# A nanobody against a phosphate ABC transporter substrate-binding protein

## The starting interface

We begin with a nanobody that sits against the C-terminal stretch of its target, a phosphate ABC transporter substrate-binding protein from a Gammaproteobacteria bacterium. Every structure and outcome here is a computational prediction, judged at the interface rather than measured.

Target sequence: MKKLRRNIVLMLGLWLGSISVQAGTVVVVNASNTAEISTSDIRNIFLAKTKTFSNGDPVIPVNKPIDDSVRSLFEQNILNKSAAQLKSYWSKLVFTGKAVPPRESETDEDVLKAIRKDPRAIGYIDEANLDETVRVAISF

Starting nanobody: QVQLVETGGGLVQPGGSLRLSCTASGFTFADNKMTWYRQAPGKQRELVAVILPDSDHKNYTDSVRGRFTISRDNTKNMVYLQMNSLKPEDTAVYYCNVGKSSSWGQGTQVTVSS

In silico complex, binder last:
């Protein structure tokens, strides 16, 4: 029920959330990074399926902590996996020695610091904390 | 109460230009970061550009960087988006907003079609 025609009538609307929009999350990289970066590239990078940006430069993904709400949005919208699916995914890779999960930075400012410092870094933050010091690859 | 009114949209051909304007009220405009968003049919609203209170510090998503310019006039409580070299994928309703406000304007439709 996206339009409200019926609501005029006195329904106590449940307008819920759809609102809008909350999910103002951006994927960020170092300002000097010129590689083309698609959603598919980001997904493959954070699942350790690729170790470079599209131009061949090395990549270091930076996660937020596992309980962080911005991380949950990233996992749902970009990785398309639940927390349980990701736990199983990484447990298998770690157990077989194939890969380890990306390292974590605690806050959006810590992510931004890592991104500014290292041309290889890629991370994600709440857009409310976005400033001009990093390149925005995509938003979601 | 936050109020935002977007204007300046229209139908243009690829390669064309438009300038959007946003008039804001109900908050201390000069103290707040302002953001332009867009929402294409069937997609989530996405960030386009942001400008900090000082008017000098700006950021853009990759898909518009180099083509769009955000600016603001703190004396008139207005934020602008100059859109050049428009492409069909820029077709969307454009919105401005402040912070994480849940109050949205009606937006202004931009349609880029040959």

Numbering runs sequentially along each chain, not by an antibody scheme.

The nanobody's Lys33, in CDR1, hydrogen bonds to the backbone of the target's Glu127, Ala128 and Leu130. In CDR2, His57 and Asn59 lie against target Glu132, and Asn59 also bonds to the backbone of target Asp131 and Val134. In CDR3, Lys100 forms a salt bridge with target Asp126.

The framework takes part too. Its Tyr37 and Leu47 meet target Glu127, and the Leu47 backbone bonds to target Ser139. Its Asp62 pairs with target Arg135, rests against Ala137 and makes a backbone bond to Val136.

Each trial makes one substitution in the parent sequence, meaning the best nanobody so far.

## The CDR2 and CDR3 contacts

Our first trial changes asparagine 59 to serine, and the design ranks far lower. Asn59 bonds to the backbone of the target's Asp131 and Val134, whereas the serine variant has no reliable predicted placement. Serine is polar too, but its short hydroxyl side chain probably cannot match the reach and geometry of an amide.

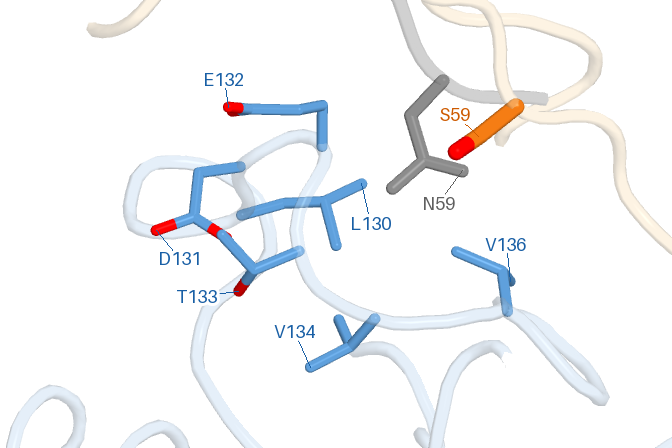
Asparagine 59 to serine, with the old side chain in gray, the new one in orange, and target residues including Asp131, Glu132 and Val134 in blue. In every panel, a dashed line is a polar contact in that particular model; the description keeps to bonds found in a majority of the models.

Next comes glycine 99 to isoleucine, in CDR3, which ranks higher. Glycine has no consistent contact with the target, while isoleucine rests against the target's Ala128. Having a side chain here seems to help, even though the nanobody's Lys33 loses its bond to the backbone of target Glu127. Ile99 joins the parent sequence.

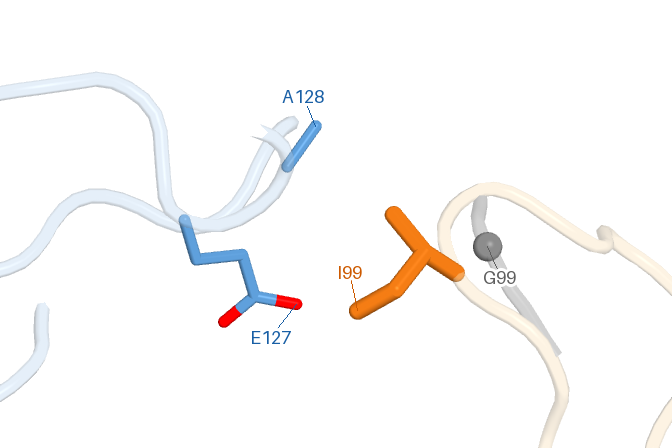
Glycine 99 to isoleucine near target Glu127 and Ala128, with the old binder laid onto the new pose.

With histidine 57 to valine, the design ranks lower. Both residues lie against the target's Glu132, and the nanobody's Asp62 picks up packing against target Arg135. A plausible reading is that a purely hydrocarbon side chain is a poorer neighbor for a carboxylate than the polar histidine ring. We keep His57.

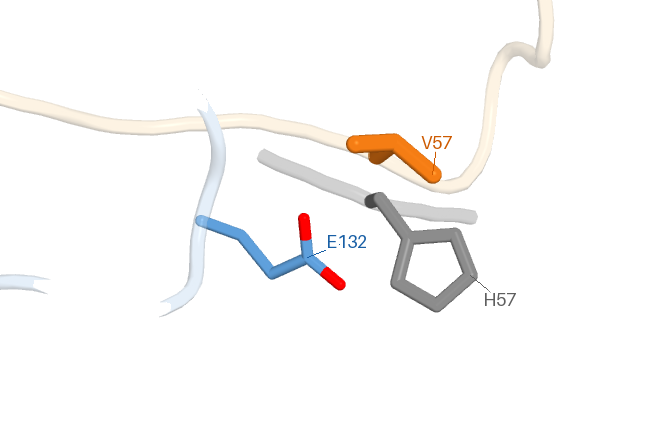
Histidine 57 to valine beside target Glu132.

Now take asparagine 59 to phenylalanine. It ranks far lower, and the prediction no longer settles on a convincing complex. The ring is much larger than the amide and cannot make its hydrogen bonds to the target's Asp131 and Val134, so both size and chemistry may count against it.

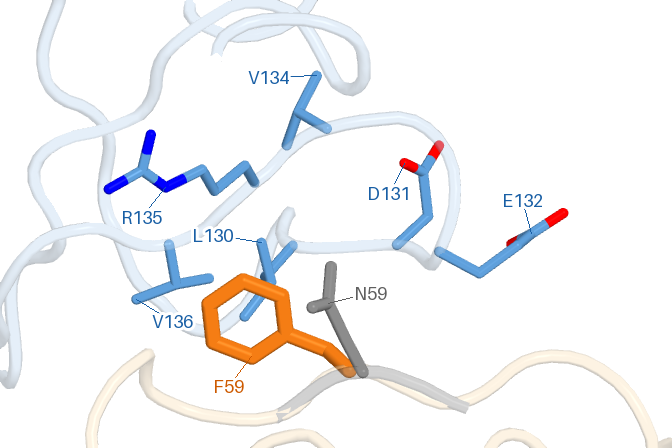
Asparagine 59 to phenylalanine, laid onto the earlier design's pose, near target residues including Asp131, Glu132 and Val134.

Further along CDR3, serine 102 to arginine leaves the ranking about where it is. Neither residue keeps up a contact with the target, so the added positive charge apparently finds no partner. The parent sequence retains serine.

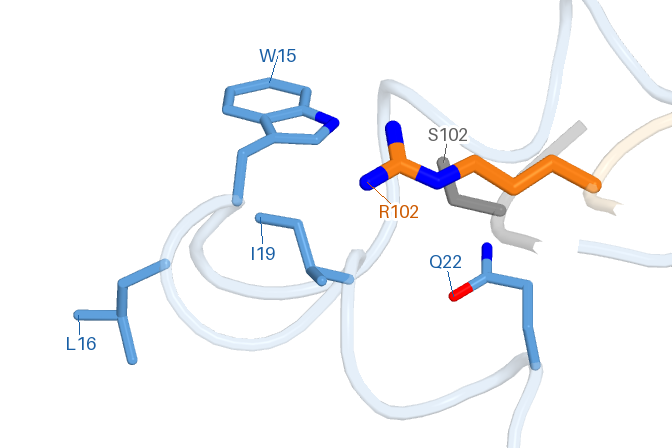
Serine 102 to arginine, shown with target Trp15, Leu16, Ile19 and Gln22.

Changing asparagine 59 to proline gives a design that ranks far lower. Its position on the target becomes uncertain. Proline has no side-chain group to bond with the target's loop as asparagine does, and its ring restricts the nanobody's own backbone, which may add to the cost.

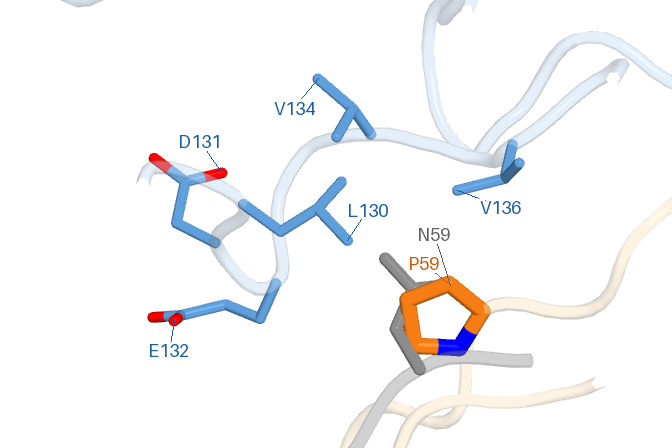
Asparagine 59 to proline near target Leu130, Asp131, Glu132, Val134 and Val136.

## CDR1 and CDR2 beside the target's loop

In CDR1, the substitution is lysine 33 to asparagine, and it ranks far lower. In the parent sequence, Lys33 bonds to the backbone of the target's Ala128 and Leu130, where a short helix runs into a loop. With asparagine, no dependable binding arrangement emerges. Helix ends like this expose carbonyl oxygens that suit a positive ammonium group, and a shorter, neutral side chain probably cannot serve them as well.

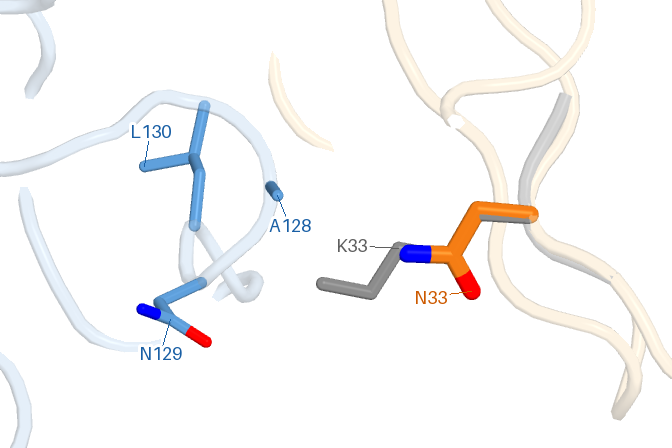
Lysine 33 to asparagine, laid onto the earlier design's pose, beside target Ala128, Asn129 and Leu130.

Valine 50 to leucine ranks about level with the parent sequence. Either side chain makes hydrophobic contact with the target's Leu130. The site appears to have room for the extra carbon without rewarding it, and Val50 stays.

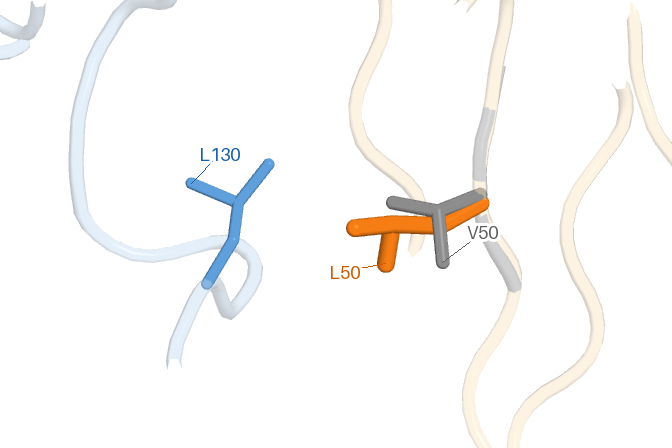
Valine 50 to leucine beside target Leu130.

Nearby we try leucine 52 to lysine, and this design ranks lower. Leucine only grazes the target's Leu130 and Glu132. Lysine lies against target Asp131 and forms a salt bridge with Glu132, while the nanobody's His57 gains a hydrogen bond to that same glutamate.

Those contacts look favorable, so they do not explain the result. One possibility is that the new charge pair fails to repay the cost of drawing lysine away from water. The substitution is set aside.

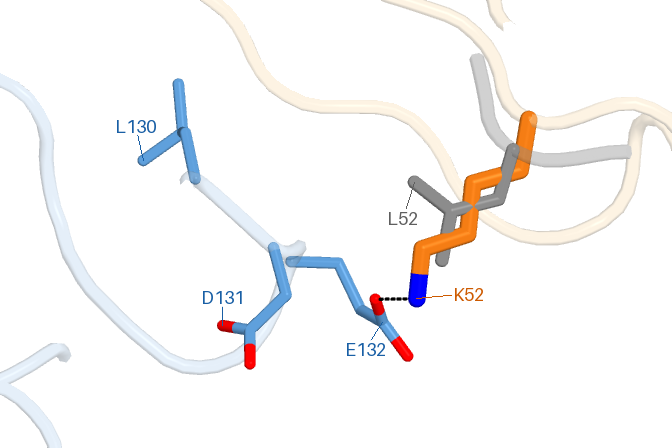
Leucine 52 to lysine near target Leu130, Asp131 and Glu132.

When we change histidine 57 to aspartate, the variant ranks far lower. Histidine sits against the target's Glu132, but with aspartate the nanobody cannot be placed with confidence. The likely reason is repulsion, since the substitution brings a negative charge up to an already acidic loop.

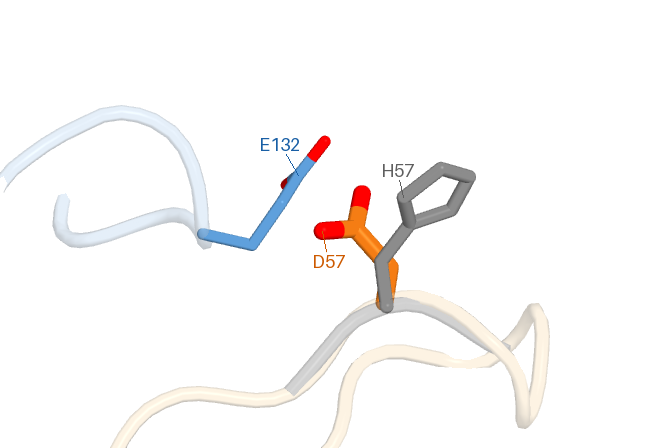
Histidine 57 to aspartate, laid onto the earlier design's pose, beside target Glu132.

## Around the target's Ala128 and Val134

Back in CDR3, isoleucine 99 to serine makes little difference to the ranking. Serine touches the target's Ala128, just as isoleucine does. That refines our reading of the earlier gain over glycine: what helps may be simply having a side chain there, whether or not it is large and hydrophobic. Ile99 remains in the parent sequence.

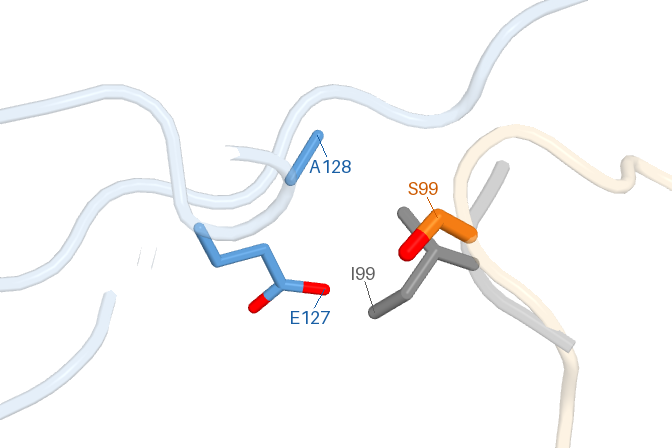
Isoleucine 99 to serine near target Glu127 and Ala128.

The trial of asparagine 59 to leucine ranks far lower, with no well-defined complex predicted. This is an informative comparison, because leucine resembles asparagine in size and branching but has no polar atoms in its side chain. Shape alone seems insufficient, which points to the amide's bonds with the target backbone at Asp131 and Val134.

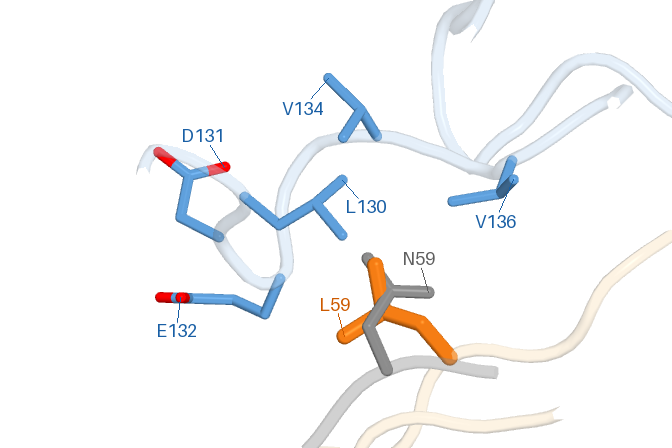
Asparagine 59 to leucine near target Leu130, Asp131, Glu132, Val134 and Val136.

What about asparagine 59 to tyrosine? This too ranks far lower, and the docking is again unresolved. Tyrosine can hydrogen bond, but its hydroxyl sits at the far end of a rigid ring. Taken together, the variants here suggest that the target's loop needs polar groups at just the distance and angle asparagine provides.

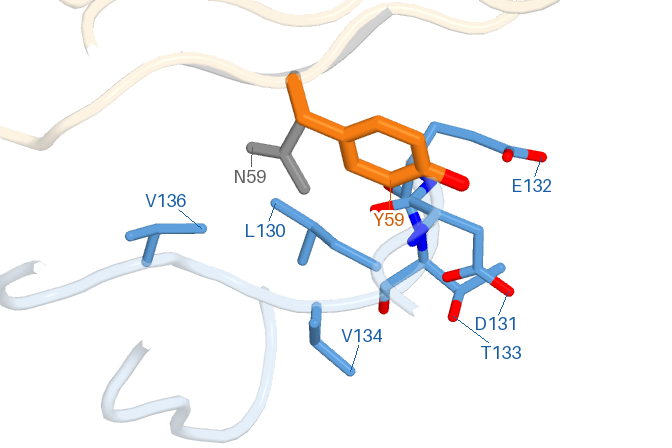
Asparagine 59 to tyrosine, laid onto the earlier design's pose, near target residues including Asp131, Thr133 and Val134.

We turn to lysine 100 to phenylalanine, which ranks far lower than the parent sequence. Lys100 forms a salt bridge with the target's Asp126 and lies against Ala128, while the phenylalanine variant yields no trustworthy placement. The substitution removes a charge and replaces a flexible chain with a bulky ring, and this trial cannot tell us which matters more.

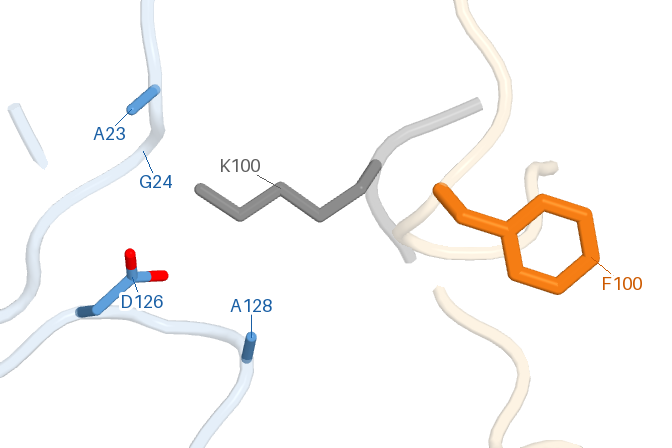
Lysine 100 to phenylalanine, laid onto the earlier design's pose, with target Ala23, Gly24, Asp126 and Ala128.

## CDR2 facing Asp131 and Glu132

With leucine 52 to phenylalanine, the design ranks higher. Where leucine only brushes the target's loop, the ring lies against Asp131, although the nanobody's Asn59 loses its packing against target Glu132. Lysine also reaches Asp131 from here, so contact alone is not the explanation. A broad, rigid, uncharged surface may simply fit this spot better. Phe52 is carried forward.

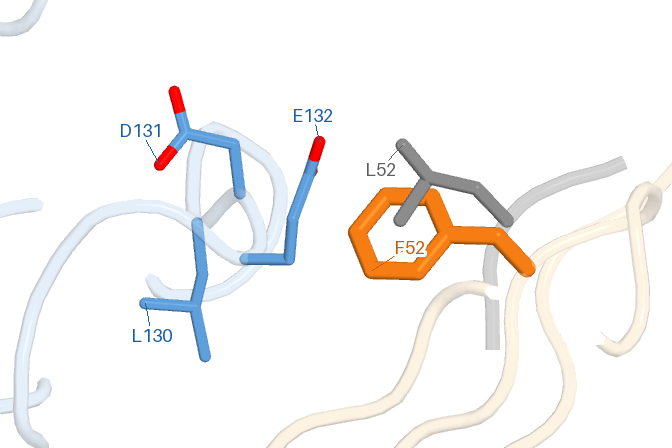
Leucine 52 to phenylalanine near target Leu130, Asp131 and Glu132.

On that parent sequence, histidine 57 to lysine ranks higher. Lysine keeps the contact with the target's Glu132 and adds a salt bridge to it, and the nanobody's Phe52 now meets that glutamate as well. Charge complementarity would fit the whole series here: aspartate fares worst, valine falls below histidine, and lysine rises above it.

The gain comes even though the nanobody's Lys100 loses its salt bridge to target Asp126, so that pairing is apparently not essential. We keep Lys57.

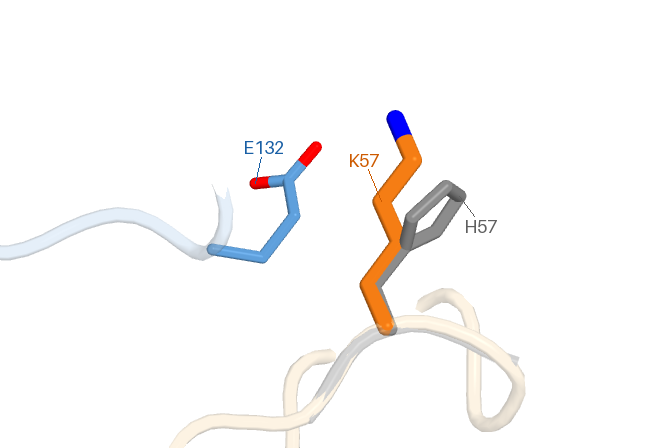
Histidine 57 to lysine beside target Glu132, with the old binder laid onto the new pose.

## The assembled interface

The best design combines glycine 99 to isoleucine, leucine 52 to phenylalanine and histidine 57 to lysine. It ranks far higher than the start, and its interface is predicted with confidence.

Final nanobody: QVQLVETGGGLVQPGGSLRLSCTASGFTFADNKMTWYRQAPGKQRELVAVIFPDSDKKNYTDSVRGRFTISRDNTKNMVYLQMNSLKPEDTAVYYCNVIKSSSWGQGTQVTVSS

In this model, Phe52 covers the target's Leu130, Asp131 and Glu132, and Ile99 meets target Glu127 and Ala128. The nanobody's Asn59 again rests against target Glu132, and its Gln44 hydrogen bonds to target Asn77.

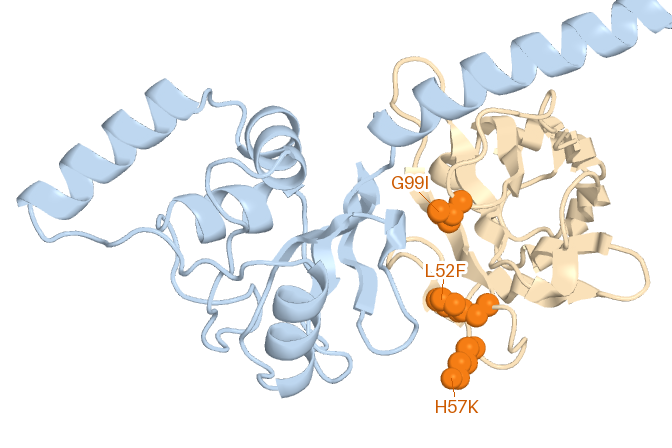
The whole final complex, with the target in pale blue, the binder in pale orange, and side chains that differ from the start as orange spheres.

## What this target wants

The predictions favor a binder that bonds to the target's exposed backbone between Ala128 and Val134. In this nanobody, that means a long, positive lysine at position 33 and the asparagine amide at 59. The framework's Tyr37, Leu47 and Asp62 also hold their contacts with the target's Glu127 and final strand, though no trial tests them.

Around that core, the predictions favor a positive side chain at nanobody position 57, facing target Glu132, and an aromatic ring at 52, lying over the loop. Position 99 does better with a side chain than with glycine, and isoleucine and serine serve about equally. Position 50 accepts valine or leucine, and arginine at 102 adds nothing evident.

They disfavor replacing Asn59, shortening Lys33 to asparagine, putting phenylalanine at 100, or placing an acidic or small hydrophobic residue at 57. They also argue against adding positive charge indiscriminately to match the acidic loop: lysine reaches the target's Glu132 from either 52 or 57, but only at 57 is it predicted to improve the design.